# Side-chain replacements in a minibinder against YjhB

The target is the ADP-ribose pyrophosphatase YjhB (NUDIX family) from Haloarculaceae.

Target sequence: MVEFHVSKPTVNPTTSDPVTGGRLRSGAKALIRSSDLVLLVKEHHADGTPFWTLPGGGIQAGEDDREALERELAEELGCRSVIRGPVATVYYAHHSCSQTLSAYRVFGCQLLDQPTPNAAEGIQTARWVRPESPPAQTLPQVRWVLRTHYW

Starting binder: MEKAMLQLDMRDSPLPEEEREEIQEDFEEVNEAGEVSEEAQKKAIRKLIKKLKKKKEELEEELEESGEEDEEIKSKINFIQFLINIGETMLQ

Backbone model:
Amino acid sequence: MVEFHVSKPTVNPTTSDPVTGGRLRSGAKALIRSSDLVLLVKEHHADGTPFWTLPGGGIQAGEDDREALERELAEELGCRSVIRGPVATVYYAHHSCSQTLSAYRVFGCQLLDQPTPNAAEGIQTARWVRPESPPAQTLPQVRWVLRTHYW
Amino acid sequence: MEKAMLQLDMRDSPLPEEEREEIQEDFEEVNEAGEVSEEAQKKAIRKLIKKLKKKKEELEEELEESGEEDEEIKSKINFIQFLINIGETMLQ
């Protein structure tokens, strides 16, 4: 069984479809390259179990997805960034949590500063990894992104 | 338009286990089609939505025959509608 984990805390919903009662959460994630490496960040589930994912997070009121991603990269890694074009969207669907669908658009990005993982934002560490051999606890959706995009 | 991938957690789904497994396989086929091309993925999503809509219609007929009071059938319809909404979102 593939376990779905949303990397950000508590739901901050916008009403997506009141007829169905389902919830849509939107976010953006960054696919950041340095040579043949990609940047992953290490976070924890609520039970303390670590996992690796792409940097990024949820979109707040008043911003679009690119603005949200610029803000998240500054918050999570202390970096100014250049947001390029979208490369994929990953969806996380939880029936047991009020039928929530999380949609994260993945953008190619460049960092303009050296990343400094921010523990206050839940980022334990950051690692440059080869996309063909990510760490063992890398989320399946991230593995799919790394597998399907050429470097 | 960019490729998409869905991870689906169905542990508390009201559907029988066999139907849950079938739907998981259908969404895995959608994910695999995205590895081929965006057009292959869109075609797979449209096919899946059509299949889910037929399943919803069958459940709605079953609910009507029950006198509109079977809460288990209502729960299944709601779940299938959620899956349809996911597929339609992915096509956007």

All structures and outcomes described here are computed predictions, and none has been measured in an experiment.

## Candidate 1: K3Y and I86L

The binder's Lys3, in a loop, makes a backbone hydrogen bond with target Thr89 and rests against Trp144. Ile86, in the binder's third helix, touches target Leu101.

The candidate is a much poorer predicted binder than its parent, the starting design. It has no reliable bound position, so contacts cannot show which replacement is responsible.

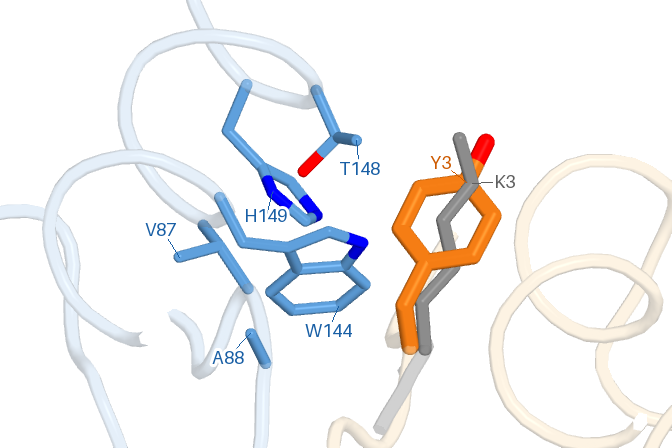
K3Y near target Val87, Trp144 and Thr148, with the old side chain gray, the new one orange and target residues blue. The close-ups each come from a single predicted structure, whose polar contacts are dashed; some don't hold up in repeat predictions, and the text doesn't count them.

## Candidate 2: M5F, L6Y and D12T

Met5, in the binder's strand, pairs its backbone with target Thr89 and Tyr91 and lies against Gln141 and Trp144. Binder Leu6 touches target Tyr91, and the binder's loop residue Asp12 meets target His95 and Ser96.

This combination comes out behind in the prediction and is dropped. Phe5 adds target Val90 and Pro140, Tyr6 stays on Tyr91, and Thr12 adds hydrogen bonds to His95 and Ser96. Binder Thr89 loses target Leu101, but with so much gained, the contacts do not readily explain the result.

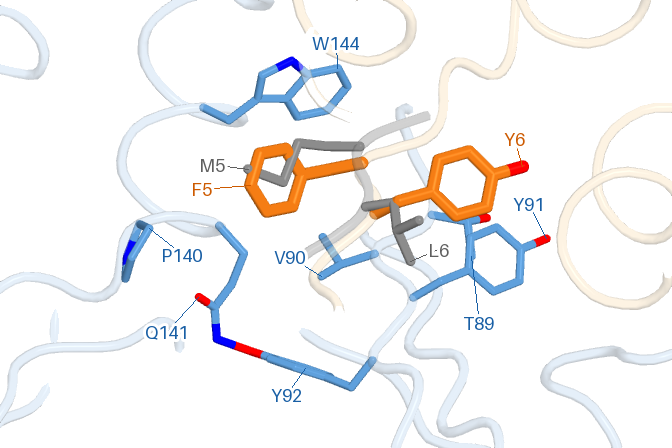
M5F and L6Y with target Val90, Tyr91, Pro140 and Trp144.

## Candidate 3: A4E, N31S and F79Y

On the binder, strand residue Ala4 touches target Tyr91, Asn31 in the first helix grazes target Trp144, and Phe79 in the third helix meets target His95.

The calculation strongly disfavors the set, and the parent stays. No dependable complex emerges. A charge beside Tyr91 could be costly, but the three effects cannot be separated.

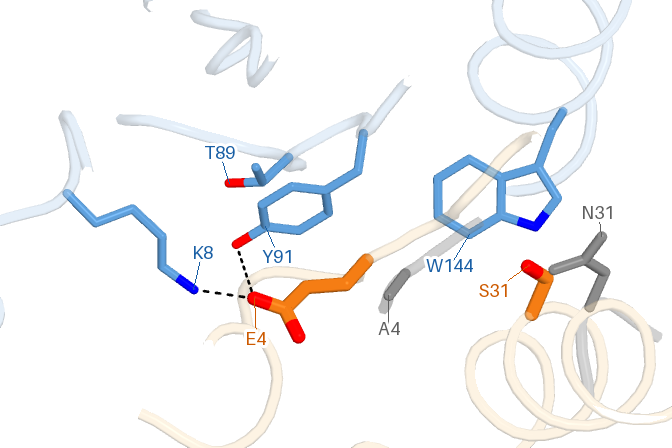
A4E and N31S with target Lys8, Thr89, Tyr91 and Trp144.

## Candidate 4: K3R

Binder Lys3, the loop residue that pairs with target Thr89 and touches Trp144, becomes arginine.

The replacement is computed to be favorable, and this candidate becomes the parent. Arg3 keeps both contacts, while binder Asn31 gains a hydrogen bond to target Trp144 and binder Glu35 settles against the same residue. Arginine preserves the positive charge and may help seat the first helix, although those two gains also appear in the disfavored candidate 2.

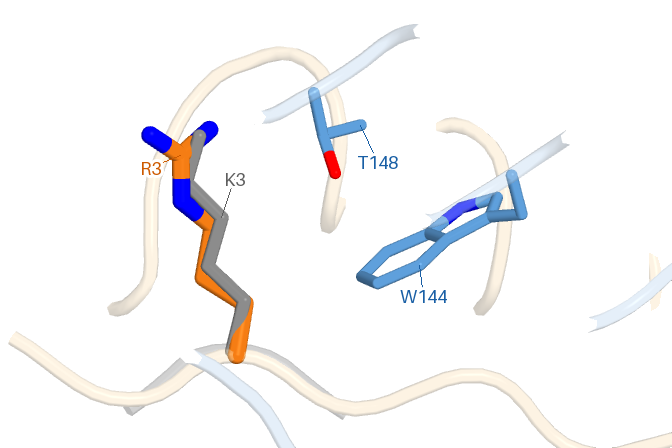
K3R beside target Trp144 and Thr148.

## Candidate 5: A4P

Binder Ala4 touches target Tyr91 and sits between two residues whose backbones pair with the target's strand.

Proline here comes out far behind and is discarded, with no trustworthy placement of the binder. It lacks an amide hydrogen and restricts backbone angles, so it probably distorts the pairing on either side.

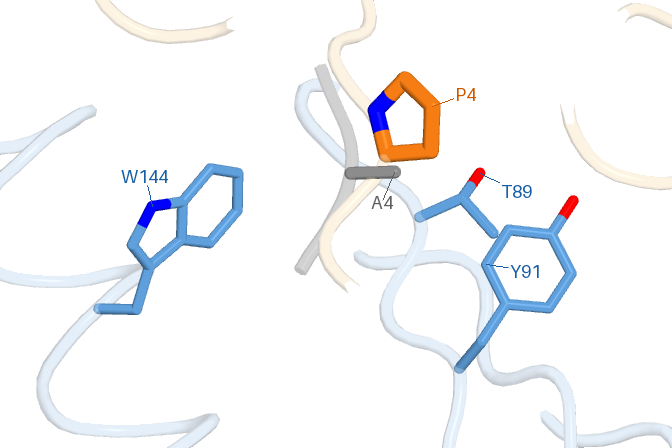
A4P with target Thr89, Tyr91 and Trp144.

## Candidate 6: M5Y and I86V

The binder's strand residue Met5 lies against target Gln141 and Trp144, and its helical Ile86 against target Leu101.

The pair yields a better predicted binder and is carried forward. Tyr5 retains the backbone pairing and side-chain contacts and adds target Pro140. Val86 still reaches Leu101, while binder Gln7 loses a hydrogen bond to Gln141.

An aromatic ring plausibly suits the surface formed by proline and tryptophan, with the hydroxyl tolerating its polar edge. However, neither replacement is tested alone, and Phe5 also reaches Pro140 in a disfavored combination.

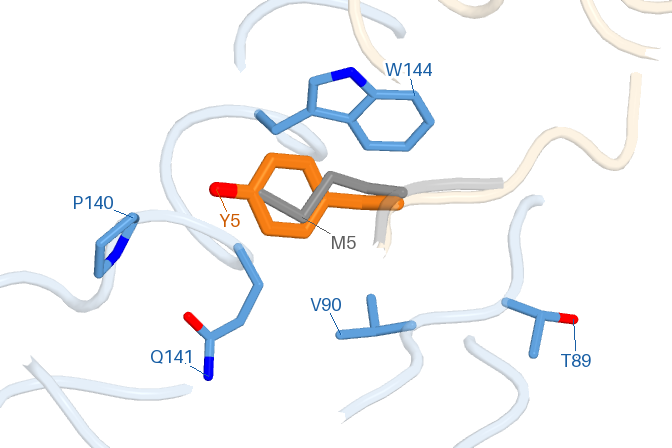
M5Y among target Pro140, Gln141 and Trp144.

## Candidate 7: E2T, A4S and Y5M

Glu2, in the binder's opening loop, touches target Val87 and Ala88, hydrogen-bonds to Thr89 and forms a salt bridge with Arg105. Binder Ala4 meets target Tyr91, and binder Tyr5 covers target Pro140, Gln141 and Trp144.

These replacements are computed to be unfavorable, so the parent is retained. Thr2 touches only target Pro86 and Val87, Ser4 adds target Thr89, and Met5 gives up Pro140. Reduced contact at position 2, position 5 or both is a likely cause.

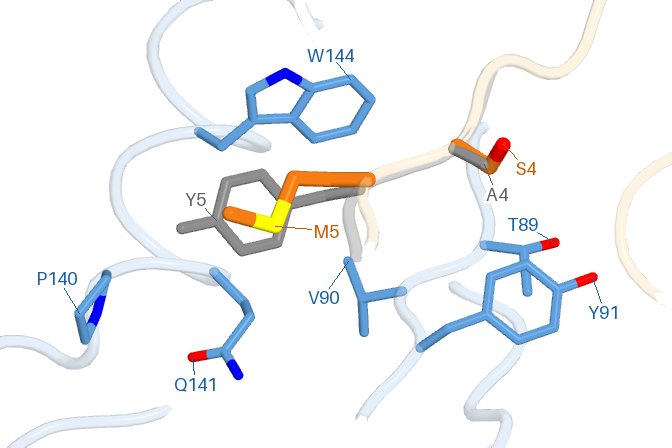
Y5M and A4S with target Thr89, Tyr91, Pro140 and Trp144.

## Candidate 8: A4S

Binder Ala4, on the strand beside target Tyr91, now changes alone.

The prediction is essentially level with the parent, which keeps alanine. Ser4 touches target Thr89 as well as Tyr91, to no evident benefit. This suggests that the setback in candidate 7 comes from its other replacements.

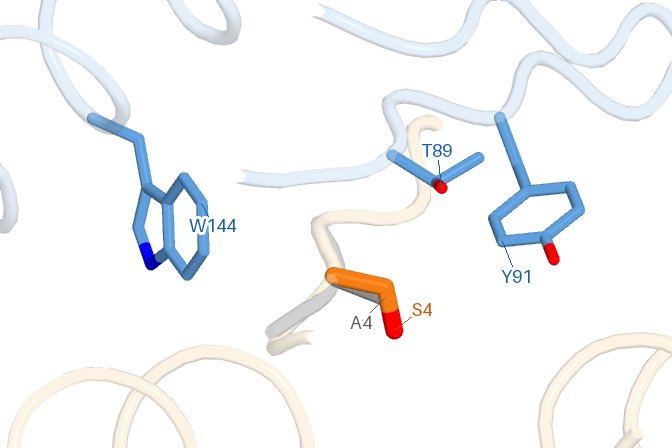
A4S beside target Thr89, Tyr91 and Trp144.

## Candidate 9: E2Q, A4Y and Q7F

Binder Glu2 contacts target Val87, Ala88, Thr89 and Arg105, and binder Ala4 touches target Tyr91. Gln7, further along the binder's strand, pairs with target Tyr91 and Ala93, leans on Tyr92 and hydrogen-bonds to the backbone of target Val2.

The result is a much poorer predicted binder and is set aside. Gln2 only brushes target Thr89. Tyr4 touches target Thr89 and Tyr91, and Phe7 keeps the pairing and Tyr92 but loses the bond to Val2. Giving up polar contacts with little packing in return may explain the drop, though bulk at position 4 could contribute.

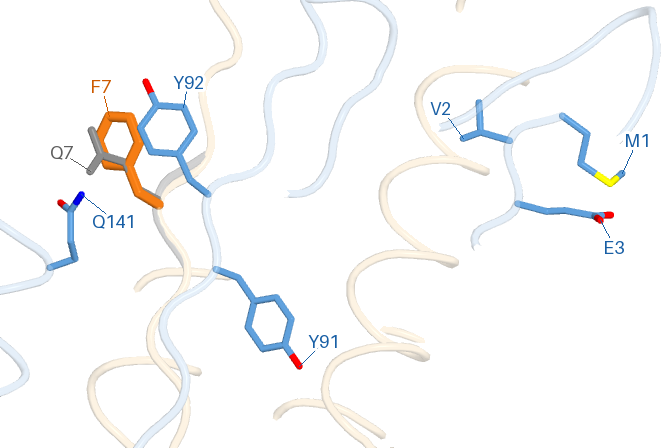
Q7F with target Val2, Tyr91, Tyr92 and Gln141.

## Candidate 10: L6E and Q7N

In the binder's strand, Leu6 rests on target Tyr91, while Gln7 pairs with the target's strand and reaches its Tyr92 and Val2.

The candidate is heavily disfavored by the calculation and is not kept. Its bound arrangement is uncertain. Glutamate may be a poor substitute for a nonpolar group against an aromatic ring, and the shorter asparagine may fall short of Val2.

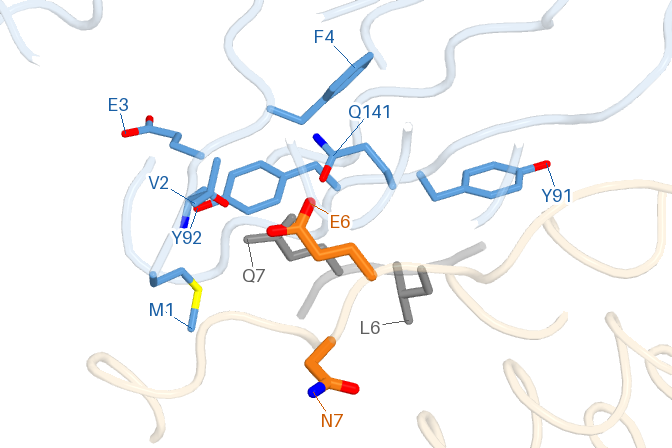
L6E and Q7N, overlaid on the parent's pose, with target Val2, Tyr91 and Tyr92.

## Candidate 11: E2V, D9A and E35K

Three acidic binder residues change. Glu2 bridges to target Arg105, and strand residue Asp9 touches target Tyr92 and pairs with Ala93. Glu35, in the first helix, lies against target Trp144 and Thr148 and forms a salt bridge with Arg147.

This set comes out far behind the parent, which remains in place, and no convincing complex is found. Lysine near Arg147 could be repulsive, and removing three negative charges together may suit this arginine-bearing surface poorly.

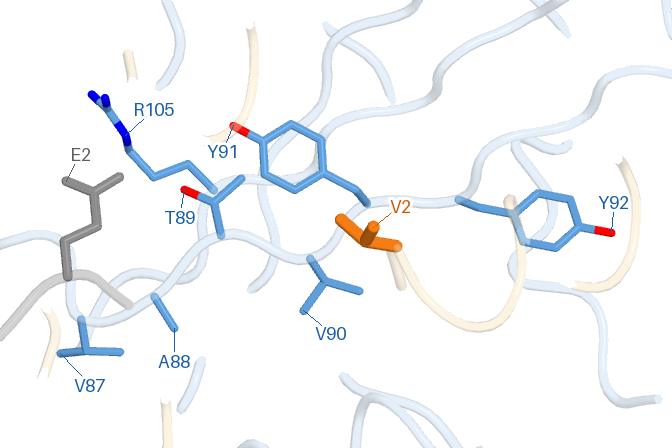
E2V, overlaid on the parent's pose, with target Val87, Ala88, Thr89 and Arg105.

## Candidate 12: E2L, A4S and L6V

The binder's loop residue Glu2 touches target Val87 and Ala88 and makes polar contacts with Thr89 and Arg105. Its strand residues Ala4 and Leu6 both meet target Tyr91.

The calculation favors this candidate, making it the new parent. Leu2 gives up the polar contacts and lies along target Pro86, Val87 and Ala88. Ser4 adds target Thr89, and Val6 stays on Tyr91.

Nonpolar packing may compensate for the salt bridge, as leucine covers more of this patch than Thr2 or Gln2 does. Valine's preference for strands may also help. A4S is neutral alone, which points toward E2L or L6V without distinguishing them.

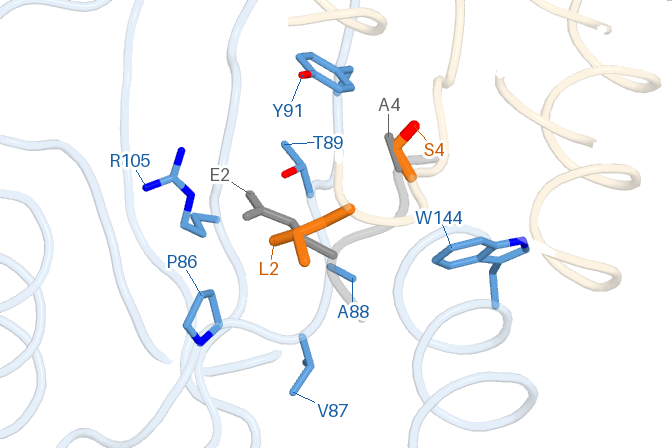
E2L and A4S with target Pro86, Val87, Ala88, Thr89 and Tyr91.

## Candidate 13: N85L

Asn85, in the binder's third helix, has no consistent contact with the target.

Predicted binding is about unchanged, and the parent stands. Leu85 reaches target Val19, and binder Asp12 gains a hydrogen bond to the backbone of target Ser96. These additions may be too peripheral to matter.

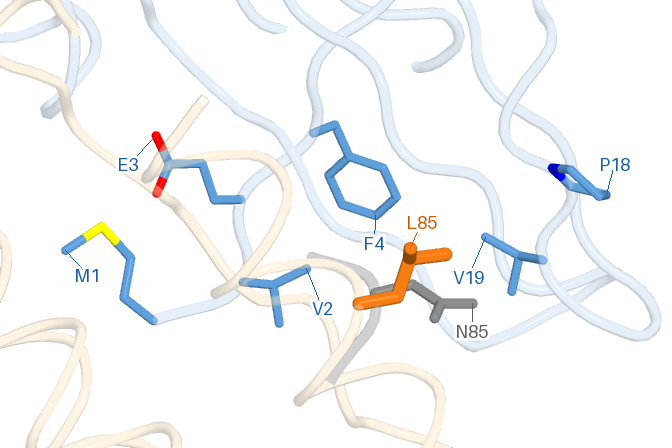
N85L near target Phe4, Pro18 and Val19.

## Candidate 14: T89H

The binder's own Thr89, in the third helix, touches target Tyr91 and Leu101.

Histidine comes out roughly even in the prediction and is not adopted. It keeps Leu101 and trades Tyr91 for target Leu24, while binder Asp9 gains a hydrogen bond to target Tyr92. The gains and the loss perhaps cancel.

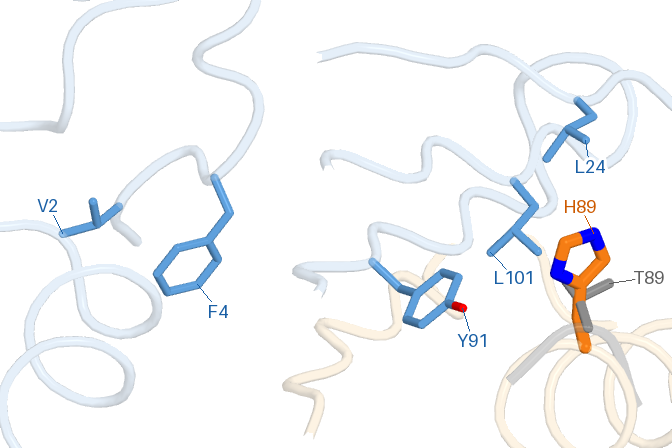
Binder T89H with target Leu24, Tyr91 and Leu101.

## Candidate 15: E35L

Glu35, in the binder's first helix, forms the salt bridge with target Arg147 and touches Trp144 and Thr148.

The replacement is computed to be about neutral, so glutamate stays. Leu35 lies against all three target residues without the charge pair. Packing apparently can stand in for this salt bridge, so its loss alone is unlikely to explain candidate 11.

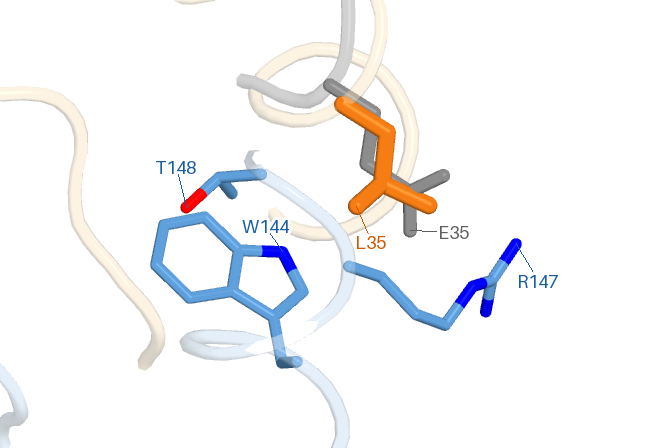
E35L against target Trp144, Arg147 and Thr148.

## The resulting design

The best design overall is candidate 12, a much better predicted binder than the start, with a confidently modelled interface. It carries E2L, K3R, A4S, M5Y, L6V and I86V.

Final binder: MLRSYVQLDMRDSPLPEEEREEIQEDFEEVNEAGEVSEEAQKKAIRKLIKKLKKKKEELEEELEESGEEDEEIKSKINFIQFLINVGETMLQ

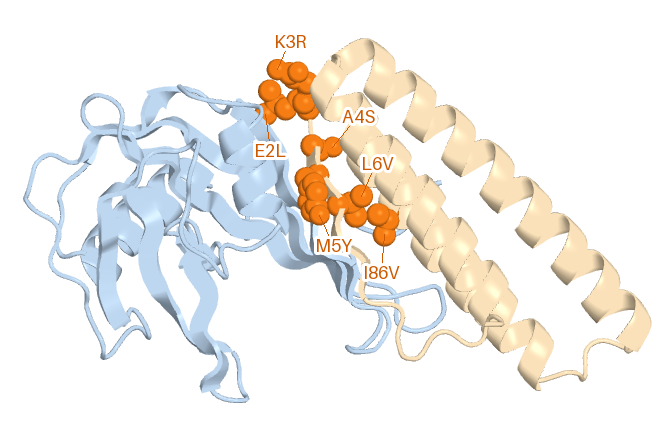
The whole final complex, with the target pale blue, the binder pale orange and side chains that differ from the start as orange spheres.

## What this target wants from a binder

The predictions favor a binder that pairs with the target's strand, using the backbones of binder positions 3, 5, 7 and 9 to meet target Thr89, Tyr91, Ala93 and His95.

Along this binder segment, arginine at 3 is the only replacement favored on its own. The others are favored in combination: leucine at 2 over target Pro86 to Ala88, tyrosine at 5 against target Pro140, Gln141 and Trp144, and valine at 6 on target Tyr91. Position 4 accepts the small alanine or serine, and glutamine remains the supported choice at 7.

The binder's helices supply the flanking contacts. Its aromatic Phe79 and Phe82 lie around target His95, and its nonpolar Val86 and Met90 meet target Leu101 and Tyr91. Binder position 35 accepts glutamate or leucine beside target Arg147, while the replacements at 85 and 89 bring no predicted gain.

The clearest thing to avoid is proline at binder position 4. The predictions also disfavor combinations containing tyrosine at 3, glutamate or tyrosine at 4 or 6, phenylalanine or asparagine at 7, threonine or glutamine at 2, or lysine at 35, although none of these is tested alone.